# Antibody changes against a phosphopantetheine attachment site

The target is a phosphopantetheine attachment site from Alphaproteobacteria.

Target sequence: MPAHDLTPRRCWDALLEAVTEILDDLGEEPGDMTRQTQINADLGLSSVEAIHLAITLENRLHIALRFEDLAVRDGDYVDDLALGEIHDFVLKSADIAVEAE

Starting antibody Fv, with VH and VL each numbered sequentially: VH: EVQLVESGGGLVQPGGSLRLSCAASGYTFSNYFINWVRQAPGKGLEWVGWISPRNGRTTYAADFKRRFTFSLDTSKSTAYLQMNSLRAEDTAVYYCAKASGRPYSSGSGISVWGQGTLVTVSS VL: DIQLTQSPSSLSASVGDRVTITCSASQDIIEDLNWYQQKPGKAPKVLIYFADDLYSGVPSRFSGSGSGTDFTLTISSLQPEDFATYYCQQTYDAPWTFGQGTKVEIK

Structure prediction before any mutation:
Amino acid sequence: MPAHDLTPRRCWDALLEAVTEILDDLGEEPGDMTRQTQINADLGLSSVEAIHLAITLENRLHIALRFEDLAVRDGDYVDDLALGEIHDFVLKSADIAVEAE
Amino acid sequence: EVQLVESGGGLVQPGGSLRLSCAASGYTFSNYFINWVRQAPGKGLEWVGWISPRNGRTTYAADFKRRFTFSLDTSKSTAYLQMNSLRAEDTAVYYCAKASGRPYSSGSGISVWGQGTLVTVSS
Amino acid sequence: DIQLTQSPSSLSASVGDRVTITCSASQDIIEDLNWYQQKPGKAPKVLIYFADDLYSGVPSRFSGSGSGTDFTLTISSLQPEDFATYYCQQTYDAPWTFGQGTKVEIK
Repeated sequence: MPAHDLTPRRCWDALLEAVTEILDDLGEEPGDMTRQTQINADLGLSSVEAIHLAITLENRLHIALRFEDLAVRDGDYVDDLALGEIHDFVLKSADIAVEAE
Repeated sequence: EVQLVESGGGLVQPGGSLRLSCAASGYTFSNYFINWVRQAPGKGLEWVGWISPRNGRTTYAADFKRRFTFSLDTSKSTAYLQMNSLRAEDTAVYYCAKASGRPYSSGSGISVWGQGTLVTVSS
Repeated sequence: DIQLTQSPSSLSASVGDRVTITCSASQDIIEDLNWYQQKPGKAPKVLIYFADDLYSGVPSRFSGSGSGTDFTLTISSLQPEDFATYYCQQTYDAPWTFGQGTKVEIK
């Protein structure tokens, strides 16, 4: 599927599917997945799984995701990432317009 | 059947305290955030916040951070809302509600609501 | 905080009418907008997630549309049981917020 046909909904669905697959591989049942759900604190994903998630999204969405741009803020690694932050990053990386204007 | 049952509402004087309970059943309690939402008589819905039963992590709307505290008893599948320094404007029906489920939810939100419990703050 | 403004605040309509309710967000919330129905004396219940995804068991006469800042709930043919107050809700950022509500009265 071409990357330039992506919508915010398709990117969100792909994110949830990728997270679900990683949790399934870990033997975990997925729970609540909102924009405020944190991948480490709420879902138990480590930095290894976060890198795996980024790679899975790159492959499924056919986009380039620079994990460093997501995981580093002001020169320091972030403590955790919310699914909404990851979604916003995916949309930005895919050059998807998120404003109605 | 998924059910949430609030209790602990009643009449309390301004400055007083009250603890509400939310007993949950019919689903895996630890997997879904418990939301608290209130509705003053004749008014709209106001989100108070949520707590994760998995790890105890909480988020509060700003107006409630200092006076309201969420807690859990996971052995009883129960969430609590401790309200302190109550004011007349806190008079409302208080709902607890289960967040939407994965894997077939395409969004975030609230899937199941309790019946509500009335808190009246009056002299 | 993200403010949601519903329009109209109330309306009266006849059985069979097409009813449209709008919800405007103070910033872009993508499609993270839900719709709820509340009947007097009852807890709200969910109708639509993510702007247009109809919750299981909700009648197909209900539909949602919109993205960004402007969203619409439509009831294609109003039924007597649709007398209720309708709320939009955003889940884009905490605090989660609701619109002020739209009361639908059946003539």

All structures and binding effects described here come from computational prediction, and none has been measured.

## Mutant 1: VL Phe50Leu + VL Tyr92Asp

Problem: VL Phe50 rests against target Arg9 and Trp12, and its backbone hydrogen-bonds to that arginine. VL Tyr92 lies against target Arg35, with its backbone bonding to target Arg35 and Gln36. What follows when leucine and aspartate replace these rings?

Solution: Predicted binding is greatly reduced, and the starting design remains the current lead. No reliable complex emerges. Lost aromatic packing is a plausible cause, but either change could be responsible.

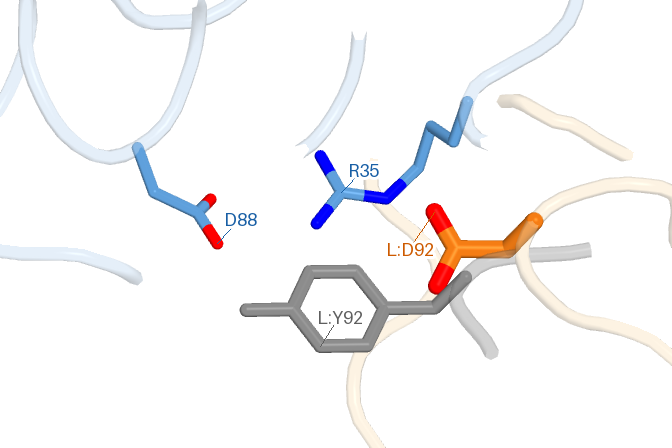
VL Tyr92Asp beside target Arg35 and Asp88, with the old side chain gray, the new one orange and target residues blue. The close-ups each come from a single predicted structure, whose polar contacts are dashed; some don't hold up in repeat predictions, and the text doesn't count them.

## Mutant 2: VL Thr91Asn + VL Asp93Pro

Problem: VL Thr91 and Asp93, in CDR-L3, only graze target Arg35 and Gln36. How do asparagine and proline fare there?

Solution: The pair sharply reduces predicted binding and is dropped. The antibody cannot be placed with confidence. Since the old contacts are so slight, the changes may act by distorting the loop that presents VL Tyr92.

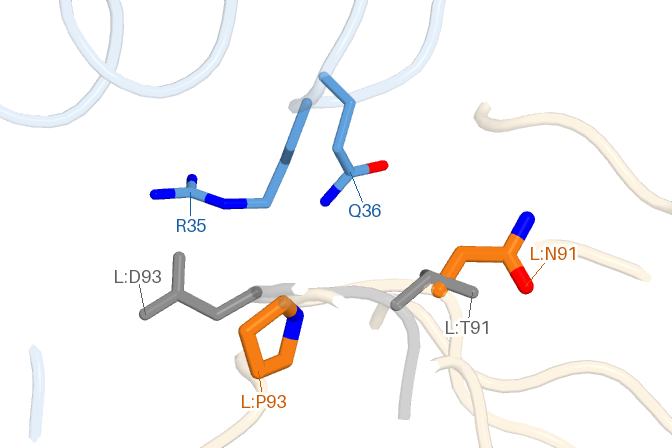
VL Thr91Asn + VL Asp93Pro with target Arg35 and Gln36.

## Mutant 3: VL Tyr92Leu + VL Asp93Ser

Problem: VL Tyr92 leans on target Arg35 and bonds through its backbone to target Arg35 and Gln36, which VL Asp93 merely brushes. What do leucine and serine do?

Solution: Predicted binding is greatly reduced, so neither change is kept. There is no dependable pose to inspect, but branched leucine may be a poor substitute for a flat ring lying along an arginine.

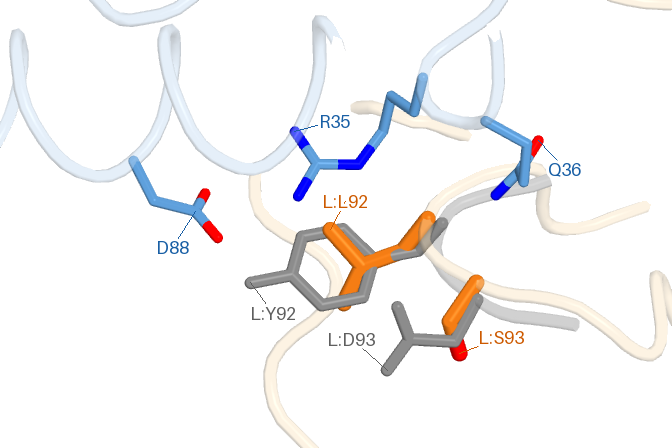
VL Tyr92Leu + VL Asp93Ser with target Arg35, Gln36 and Asp88.

## Mutant 4: VH Ser52Val

Problem: VH Ser52, in CDR-H2, sits just within reach of target Asp42. What is the effect of a nonpolar valine?

Solution: Predicted binding is essentially unchanged, and the current lead stands. Valine is equally peripheral, which probably explains the tolerance. Elsewhere, the VH Ser106 backbone gains a hydrogen bond to target Trp12, while VL Glu31 loses its salt bridge to target Arg9.

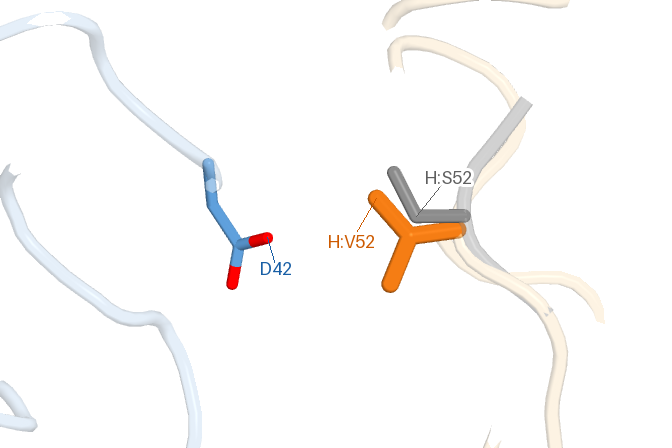
VH Ser52Val next to target Asp42.

## Mutant 5: VH Ser52Asn + VH Ser108Thr

Problem: VH Ser52 grazes target Asp42, and VH Ser108, in CDR-H3, rests on target Thr34. What happens with larger polar side chains?

Solution: This leaves predicted binding about unchanged, and the pair is not adopted. VH Asn52 hydrogen-bonds to target Asp42, and VH Thr108 stays against target Thr34. However, VH Arg54 lets go of target Asp42 and VL Phe50 leaves target Trp12, so gains and losses may cancel.

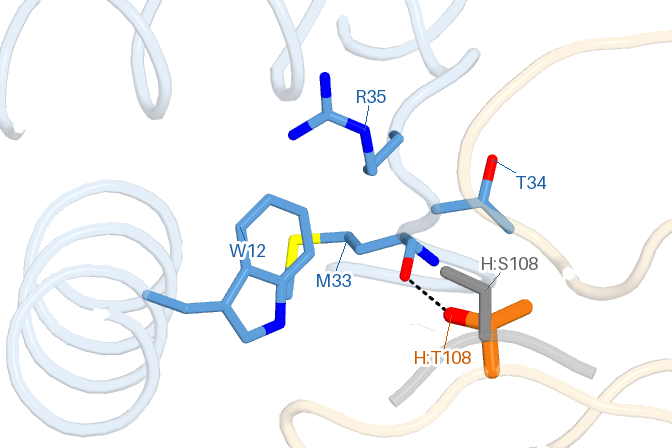
VH Ser108Thr among target Trp12, Met33, Thr34 and Arg35.

## Mutant 6: VH Arg102Tyr + VL Asp52Ile

Problem: VH Arg102, in CDR-H3, skims target Leu16, Thr20, Gly31 and Met33. VL Asp52, in CDR-L2, forms a salt bridge with target Arg9. What comes of removing both charges?

Solution: Predicted binding is roughly unchanged, and the current lead stays. VH Tyr102 settles against target Thr20 and Pro30, and VL Ile52 against target Arg9. The added packing may compensate for the missing salt bridge.

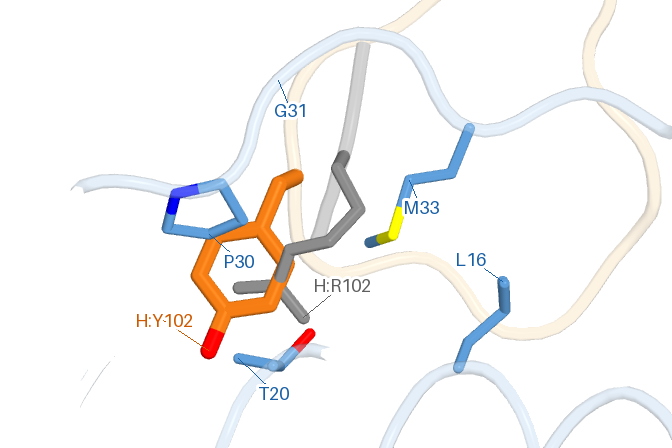
VH Arg102Tyr with target Leu16, Thr20, Pro30, Gly31 and Met33.

## Mutant 7: VH Ser106Leu + VL Phe50Tyr

Problem: VH Ser106, in CDR-H3, has no lasting target contact. VL Phe50 covers target Arg9 and Trp12, with a backbone hydrogen bond to the former. How do leucine and tyrosine compare?

Solution: With predicted binding about unchanged, neither is carried forward. VH Leu106 only brushes target Trp12 and Leu16. VL Tyr50 loses the hydrogen bond but preserves the ring packing, which may be enough. Also lost are the VL Glu31 salt bridge to target Arg9 and VH Phe33 packing against target Asp32.

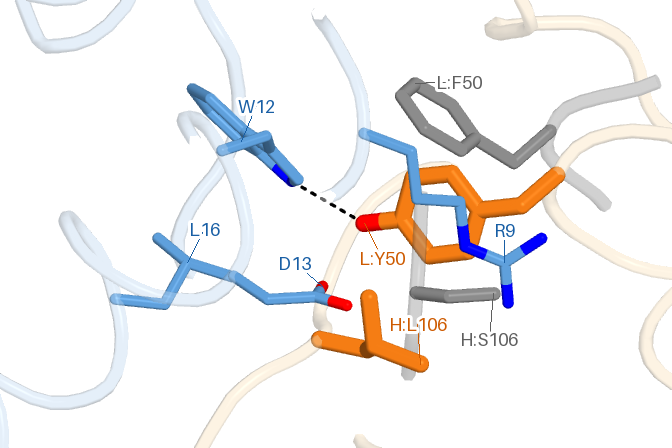
VL Phe50Tyr + VH Ser106Leu with target Arg9, Trp12, Asp13 and Leu16.

## Mutant 8: VL Asp28Lys + VL Trp96Lys

Problem: VL Asp28, in CDR-L1, touches target Glu99 and hydrogen-bonds to its backbone. VL Trp96, in CDR-L3, lies across target Thr34 and Gln36 and hydrogen-bonds to the latter. What does lysine at both positions do?

Solution: Predicted binding is severely reduced, and the mutant is discarded. No trustworthy pose is found. A flexible, charged lysine probably cannot replace the broad tryptophan ring, although the CDR-L1 change may contribute.

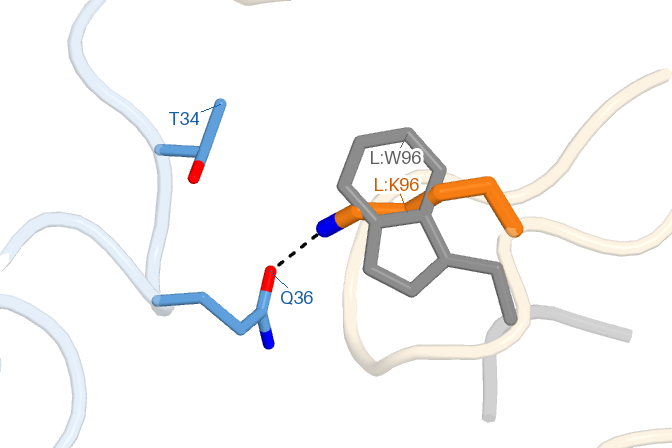
VL Trp96Lys beside target Thr34 and Gln36.

## Mutant 9: VH Ser100Tyr + VL Trp96Phe

Problem: VH Ser100, in CDR-H3, lightly touches target Asp32. VL Trp96 contacts target Thr34 and Gln36, hydrogen-bonding to the glutamine. How do tyrosine and phenylalanine fare?

Solution: They greatly reduce predicted binding and are set aside. The pose is too uncertain to give contacts. Phenylalanine lacks the ring NH that lets tryptophan donate a hydrogen bond, and tyrosine may crowd CDR-H3; either could matter.

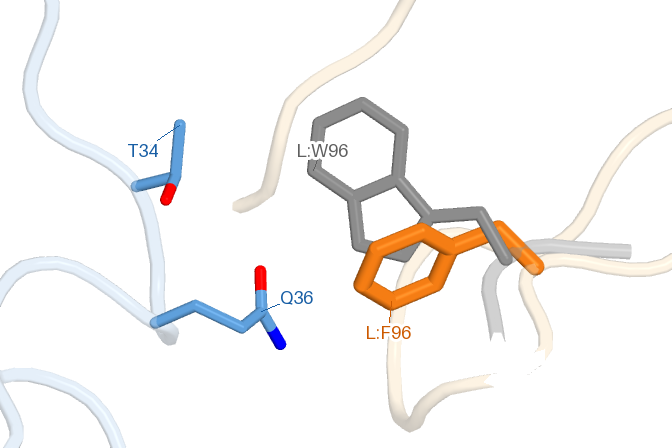
VL Trp96Phe beside target Thr34 and Gln36.

## Mutant 10: VH Phe33Asp

Problem: VH Phe33, in CDR-H1, sits against target Asp32 and Asp42, and its backbone hydrogen-bonds to the former. What happens when it becomes aspartate?

Solution: Predicted binding is improved, and this mutant becomes the current lead. VH Asp33 retains the backbone bond but puts a negative charge near target Asp32, so its own contacts do not explain the gain. The benefit may be indirect: VH Arg54 now bonds to the backbone of target Asp32, and VH Ala99 packs against that residue.

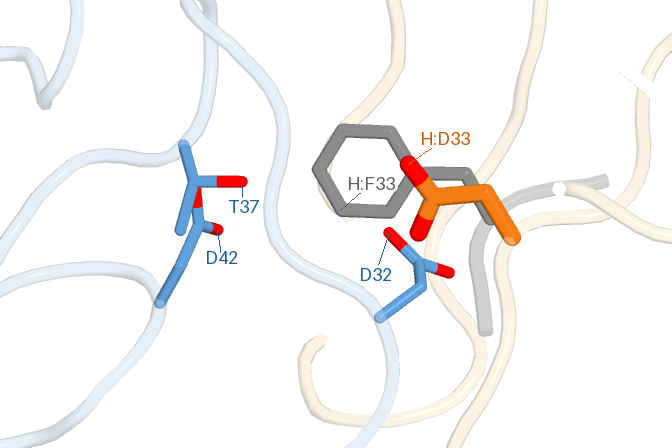
VH Phe33Asp with target Asp32, Thr37 and Asp42.

## Mutant 11: VH Arg102Lys

Problem: In the current lead, VH Arg102 rests on target Pro30. What does lysine, with the same charge, do?

Solution: Predicted binding is nearly unchanged, so arginine stays. VH Lys102 finds no steady partner, while VL Asp28 picks up contact with target Val98. The arginine's packing seems to count for little in this design.

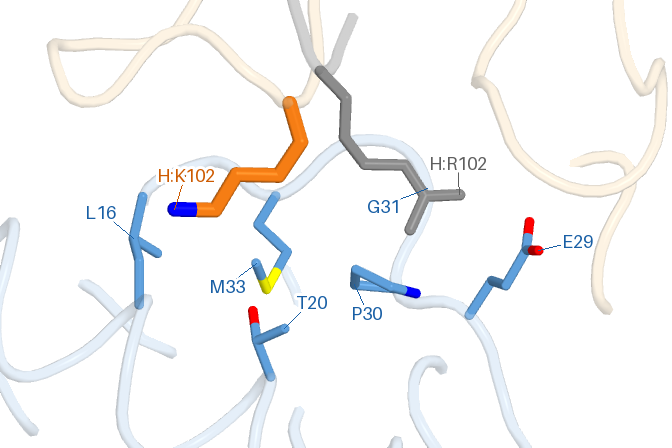
VH Arg102Lys with target Leu16, Thr20, Glu29, Pro30, Gly31 and Met33.

## Mutant 12: VH Asn31Asp + VH Arg102Gly

Problem: VH Asn31, in CDR-H1, touches target Gly31 and bonds backbone to backbone with target Asp32. VH Arg102 contacts target Pro30. What follows with aspartate and glycine?

Solution: Predicted binding is strongly reduced, and both are dropped. VH Asp31 keeps only the backbone bond, and VH Gly102 grazes target Gly31. VH Asp33 loses its bond to target Asp32, and VL Phe50 leaves target Trp12. Further negative charge beside an acidic loop, or a floppier CDR-H3, could be responsible.

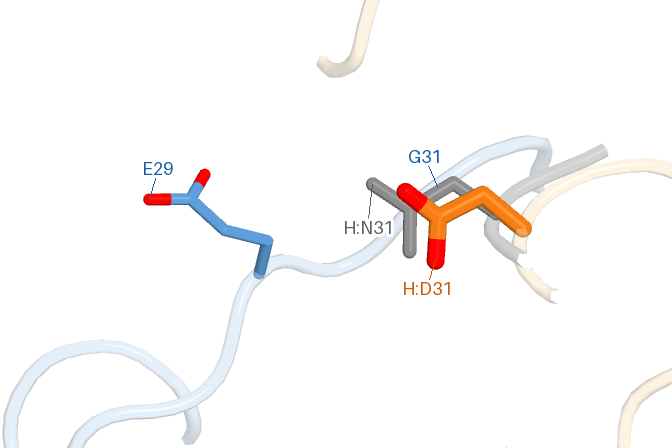
VH Asn31Asp near target Glu29 and Gly31.

## Mutant 13: VH Asp33Phe + VL Asp32Asn

Problem: VH Asp33 bonds through its backbone to the like-charged target Asp32. VL Asp32, in CDR-L1, forms a salt bridge with target Arg35. What results from restoring phenylalanine and introducing asparagine?

Solution: Predicted binding is about unchanged, and the current lead keeps both aspartates. VH Phe33 holds the backbone bond and again packs against target Asp32 and Asp42. VL Asn32 scarcely reaches target Arg35, and VH Arg54 loses its bond to target Asp32. The contacts do not explain why undoing the earlier change costs so little here.

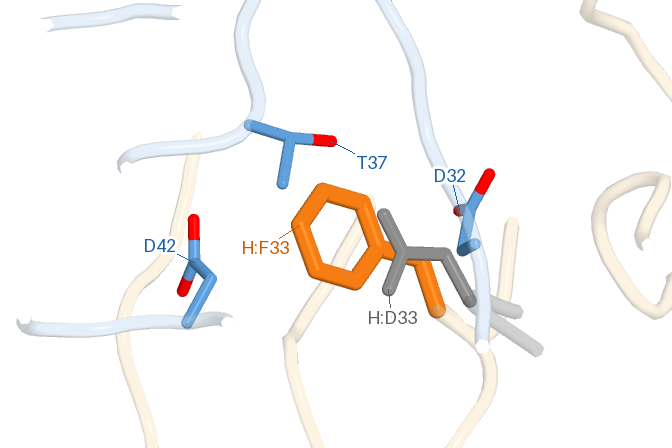
VH Asp33Phe with target Asp32, Thr37 and Asp42.

## Mutant 14: VL Tyr92Leu

Problem: VL Tyr92 lies along target Arg35, with backbone hydrogen bonds to target Arg35 and Gln36. What does leucine do on its own?

Solution: This single change greatly reduces predicted binding, so tyrosine stays. No convincing complex is modelled. Leucine alone could therefore account for mutant 3, and the position probably needs an aromatic face more than general hydrophobicity.

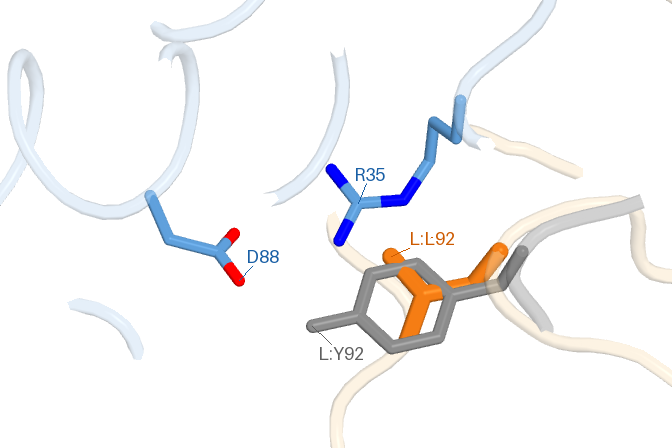
VL Tyr92Leu beside target Arg35 and Asp88.

## Mutant 15: VH Tyr32His + VL Ile30Asn

Problem: VH Tyr32, in CDR-H1, presses against target Asp32, and VL Ile30, in CDR-L1, against target Pro8. How do histidine and asparagine compare?

Solution: Predicted binding is greatly improved, and both changes enter the current lead. Each retains the old packing, and VH His32 adds a hydrogen bond to target Asp32, as does the VH Gly101 backbone. VH Arg102 gains a salt bridge to target Asp13 and a backbone-to-backbone bond with target Met33. Meanwhile, VH Asp33 and Ala99 draw back from target Asp32. The compact, polar histidine may suit the carboxylate and let CDR-H3 settle closer, but neither change is tested alone.

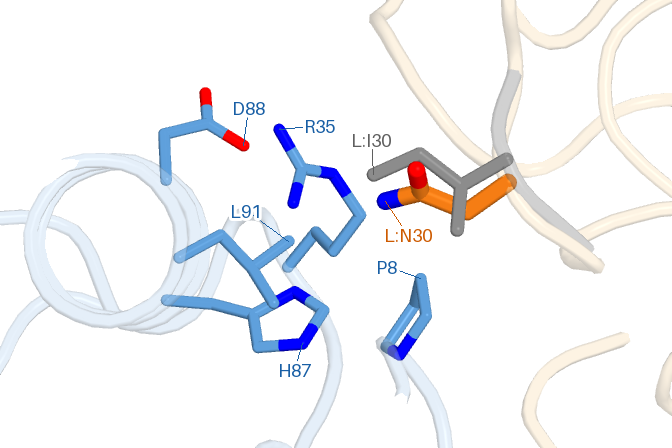
VL Ile30Asn with target Pro8, Arg35, His87, Asp88 and Leu91.

## Mutant 16: VL Ala94Thr

Problem: VL Ala94, in CDR-L3, makes glancing contact with target Gln36. What is the effect of threonine?

Solution: Predicted binding is effectively unchanged, and alanine is retained. VL Thr94 fits more closely against target Gln36, but extra packing there apparently adds little.

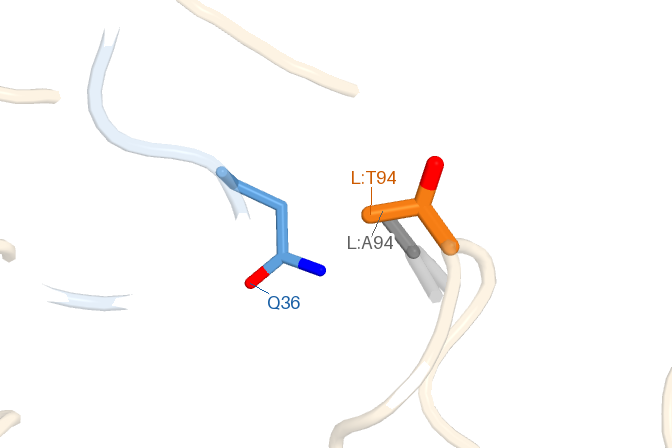
VL Ala94Thr next to target Gln36.

## Mutant 17: VH Ala99Met + VL Tyr92Phe

Problem: VH Ala99, in CDR-H3, just reaches target Asp32. VL Tyr92 engages target Arg35 and Gln36 as before and now also hydrogen-bonds to target Asp88. What do methionine and phenylalanine do?

Solution: Together they improve predicted binding and join the current lead. VH Met99 packs against target Asp32. VL Phe92 gives up the bond to target Asp88 but keeps its packing and backbone bonds. The ring thus seems to matter more than the hydroxyl, and methionine may fill spare room, though the credit cannot be divided.

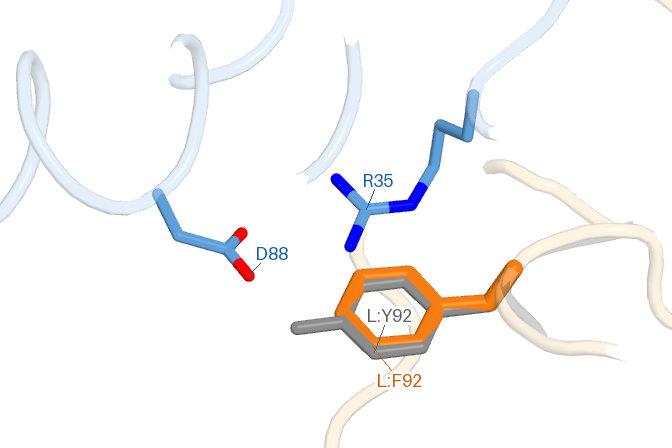
VL Tyr92Phe beside target Arg35 and Asp88.

## Mutant 18: VH Trp50Asn + VH Ser105Leu

Problem: VH Trp50, in CDR-H2, brushes target Gln36, while VH Ser105, in CDR-H3, has no consistent target partner. What follows with asparagine and leucine?

Solution: Predicted binding is reduced, and the current lead stands. VH Asn50 makes no steady contact, while VH Leu105 meets target Leu16 and Glu17. Nearby, VH Gly101 loses its bond to target Asp32, VH Arg102 its salt bridge to target Asp13, and VH Pro103 its contact with target Pro30. Either change may shift CDR-H3 at a cost that outweighs the new packing.

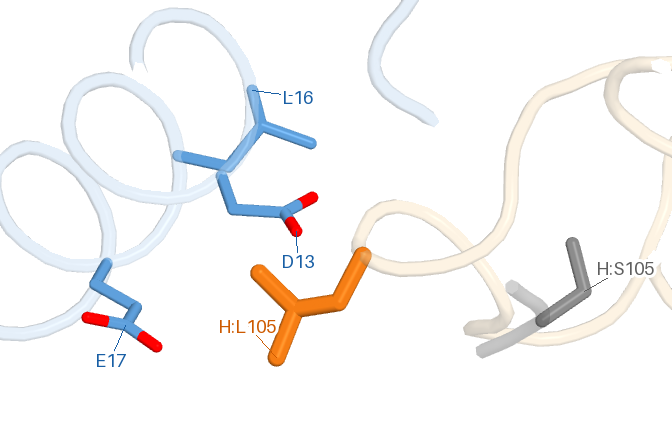
VH Ser105Leu with target Asp13, Leu16 and Glu17, the previous binder superimposed on the new pose.

## What this target wants from a binder

The best design comes from mutant 17 and carries VH Tyr32His + VH Phe33Asp + VH Ala99Met + VL Ile30Asn + VL Tyr92Phe. Its predicted binding is greatly improved over the start, and its interface is modelled with confidence.

Final sequence: VH: EVQLVESGGGLVQPGGSLRLSCAASGYTFSNHDINWVRQAPGKGLEWVGWISPRNGRTTYAADFKRRFTFSLDTSKSTAYLQMNSLRAEDTAVYYCAKMSGRPYSSGSGISVWGQGTLVTVSS VL: DIQLTQSPSSLSASVGDRVTITCSASQDINEDLNWYQQKPGKAPKVLIYFADDLYSGVPSRFSGSGSGTDFTLTISSLQPEDFATYYCQQTFDAPWTFGQGTKVEIK

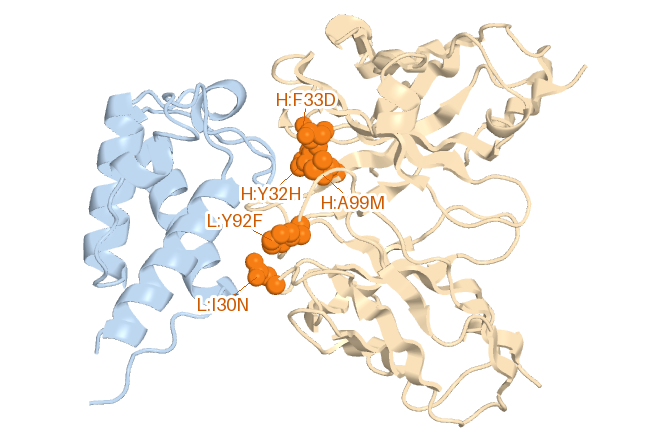
The whole final complex, with the target pale blue, the binder pale orange and side chains that differ from the start as orange spheres.

On the VH side, the predictions favor surrounding target Asp32 with hydrogen bonds and close packing. VH His32 offers a small polar ring, VH Met99 and Tyr104 add packing, and VH Asn31, Asp33 and Gly101 bond through their backbones. Positive side chains meet other acids, VH Arg57 at target Asp42 and VH Arg102 at target Asp13.

On the VL side, they favor aromatic rings: phenylalanine or tyrosine at VL 92 against target Arg35 and, on evidence from paired changes only, tryptophan at VL 96 against target Gln36 and a ring at VL 50 against target Arg9. Asparagine is compatible with VL 30, beside target Pro8.

The clearest change to avoid is leucine at VL 92. The predictions also disfavor the pairs that replace VL Trp96, put proline at VL 93 or glycine at VH 102, or gain peripheral packing while loosening the hold of CDR-H3 on target Asp13 and Asp32.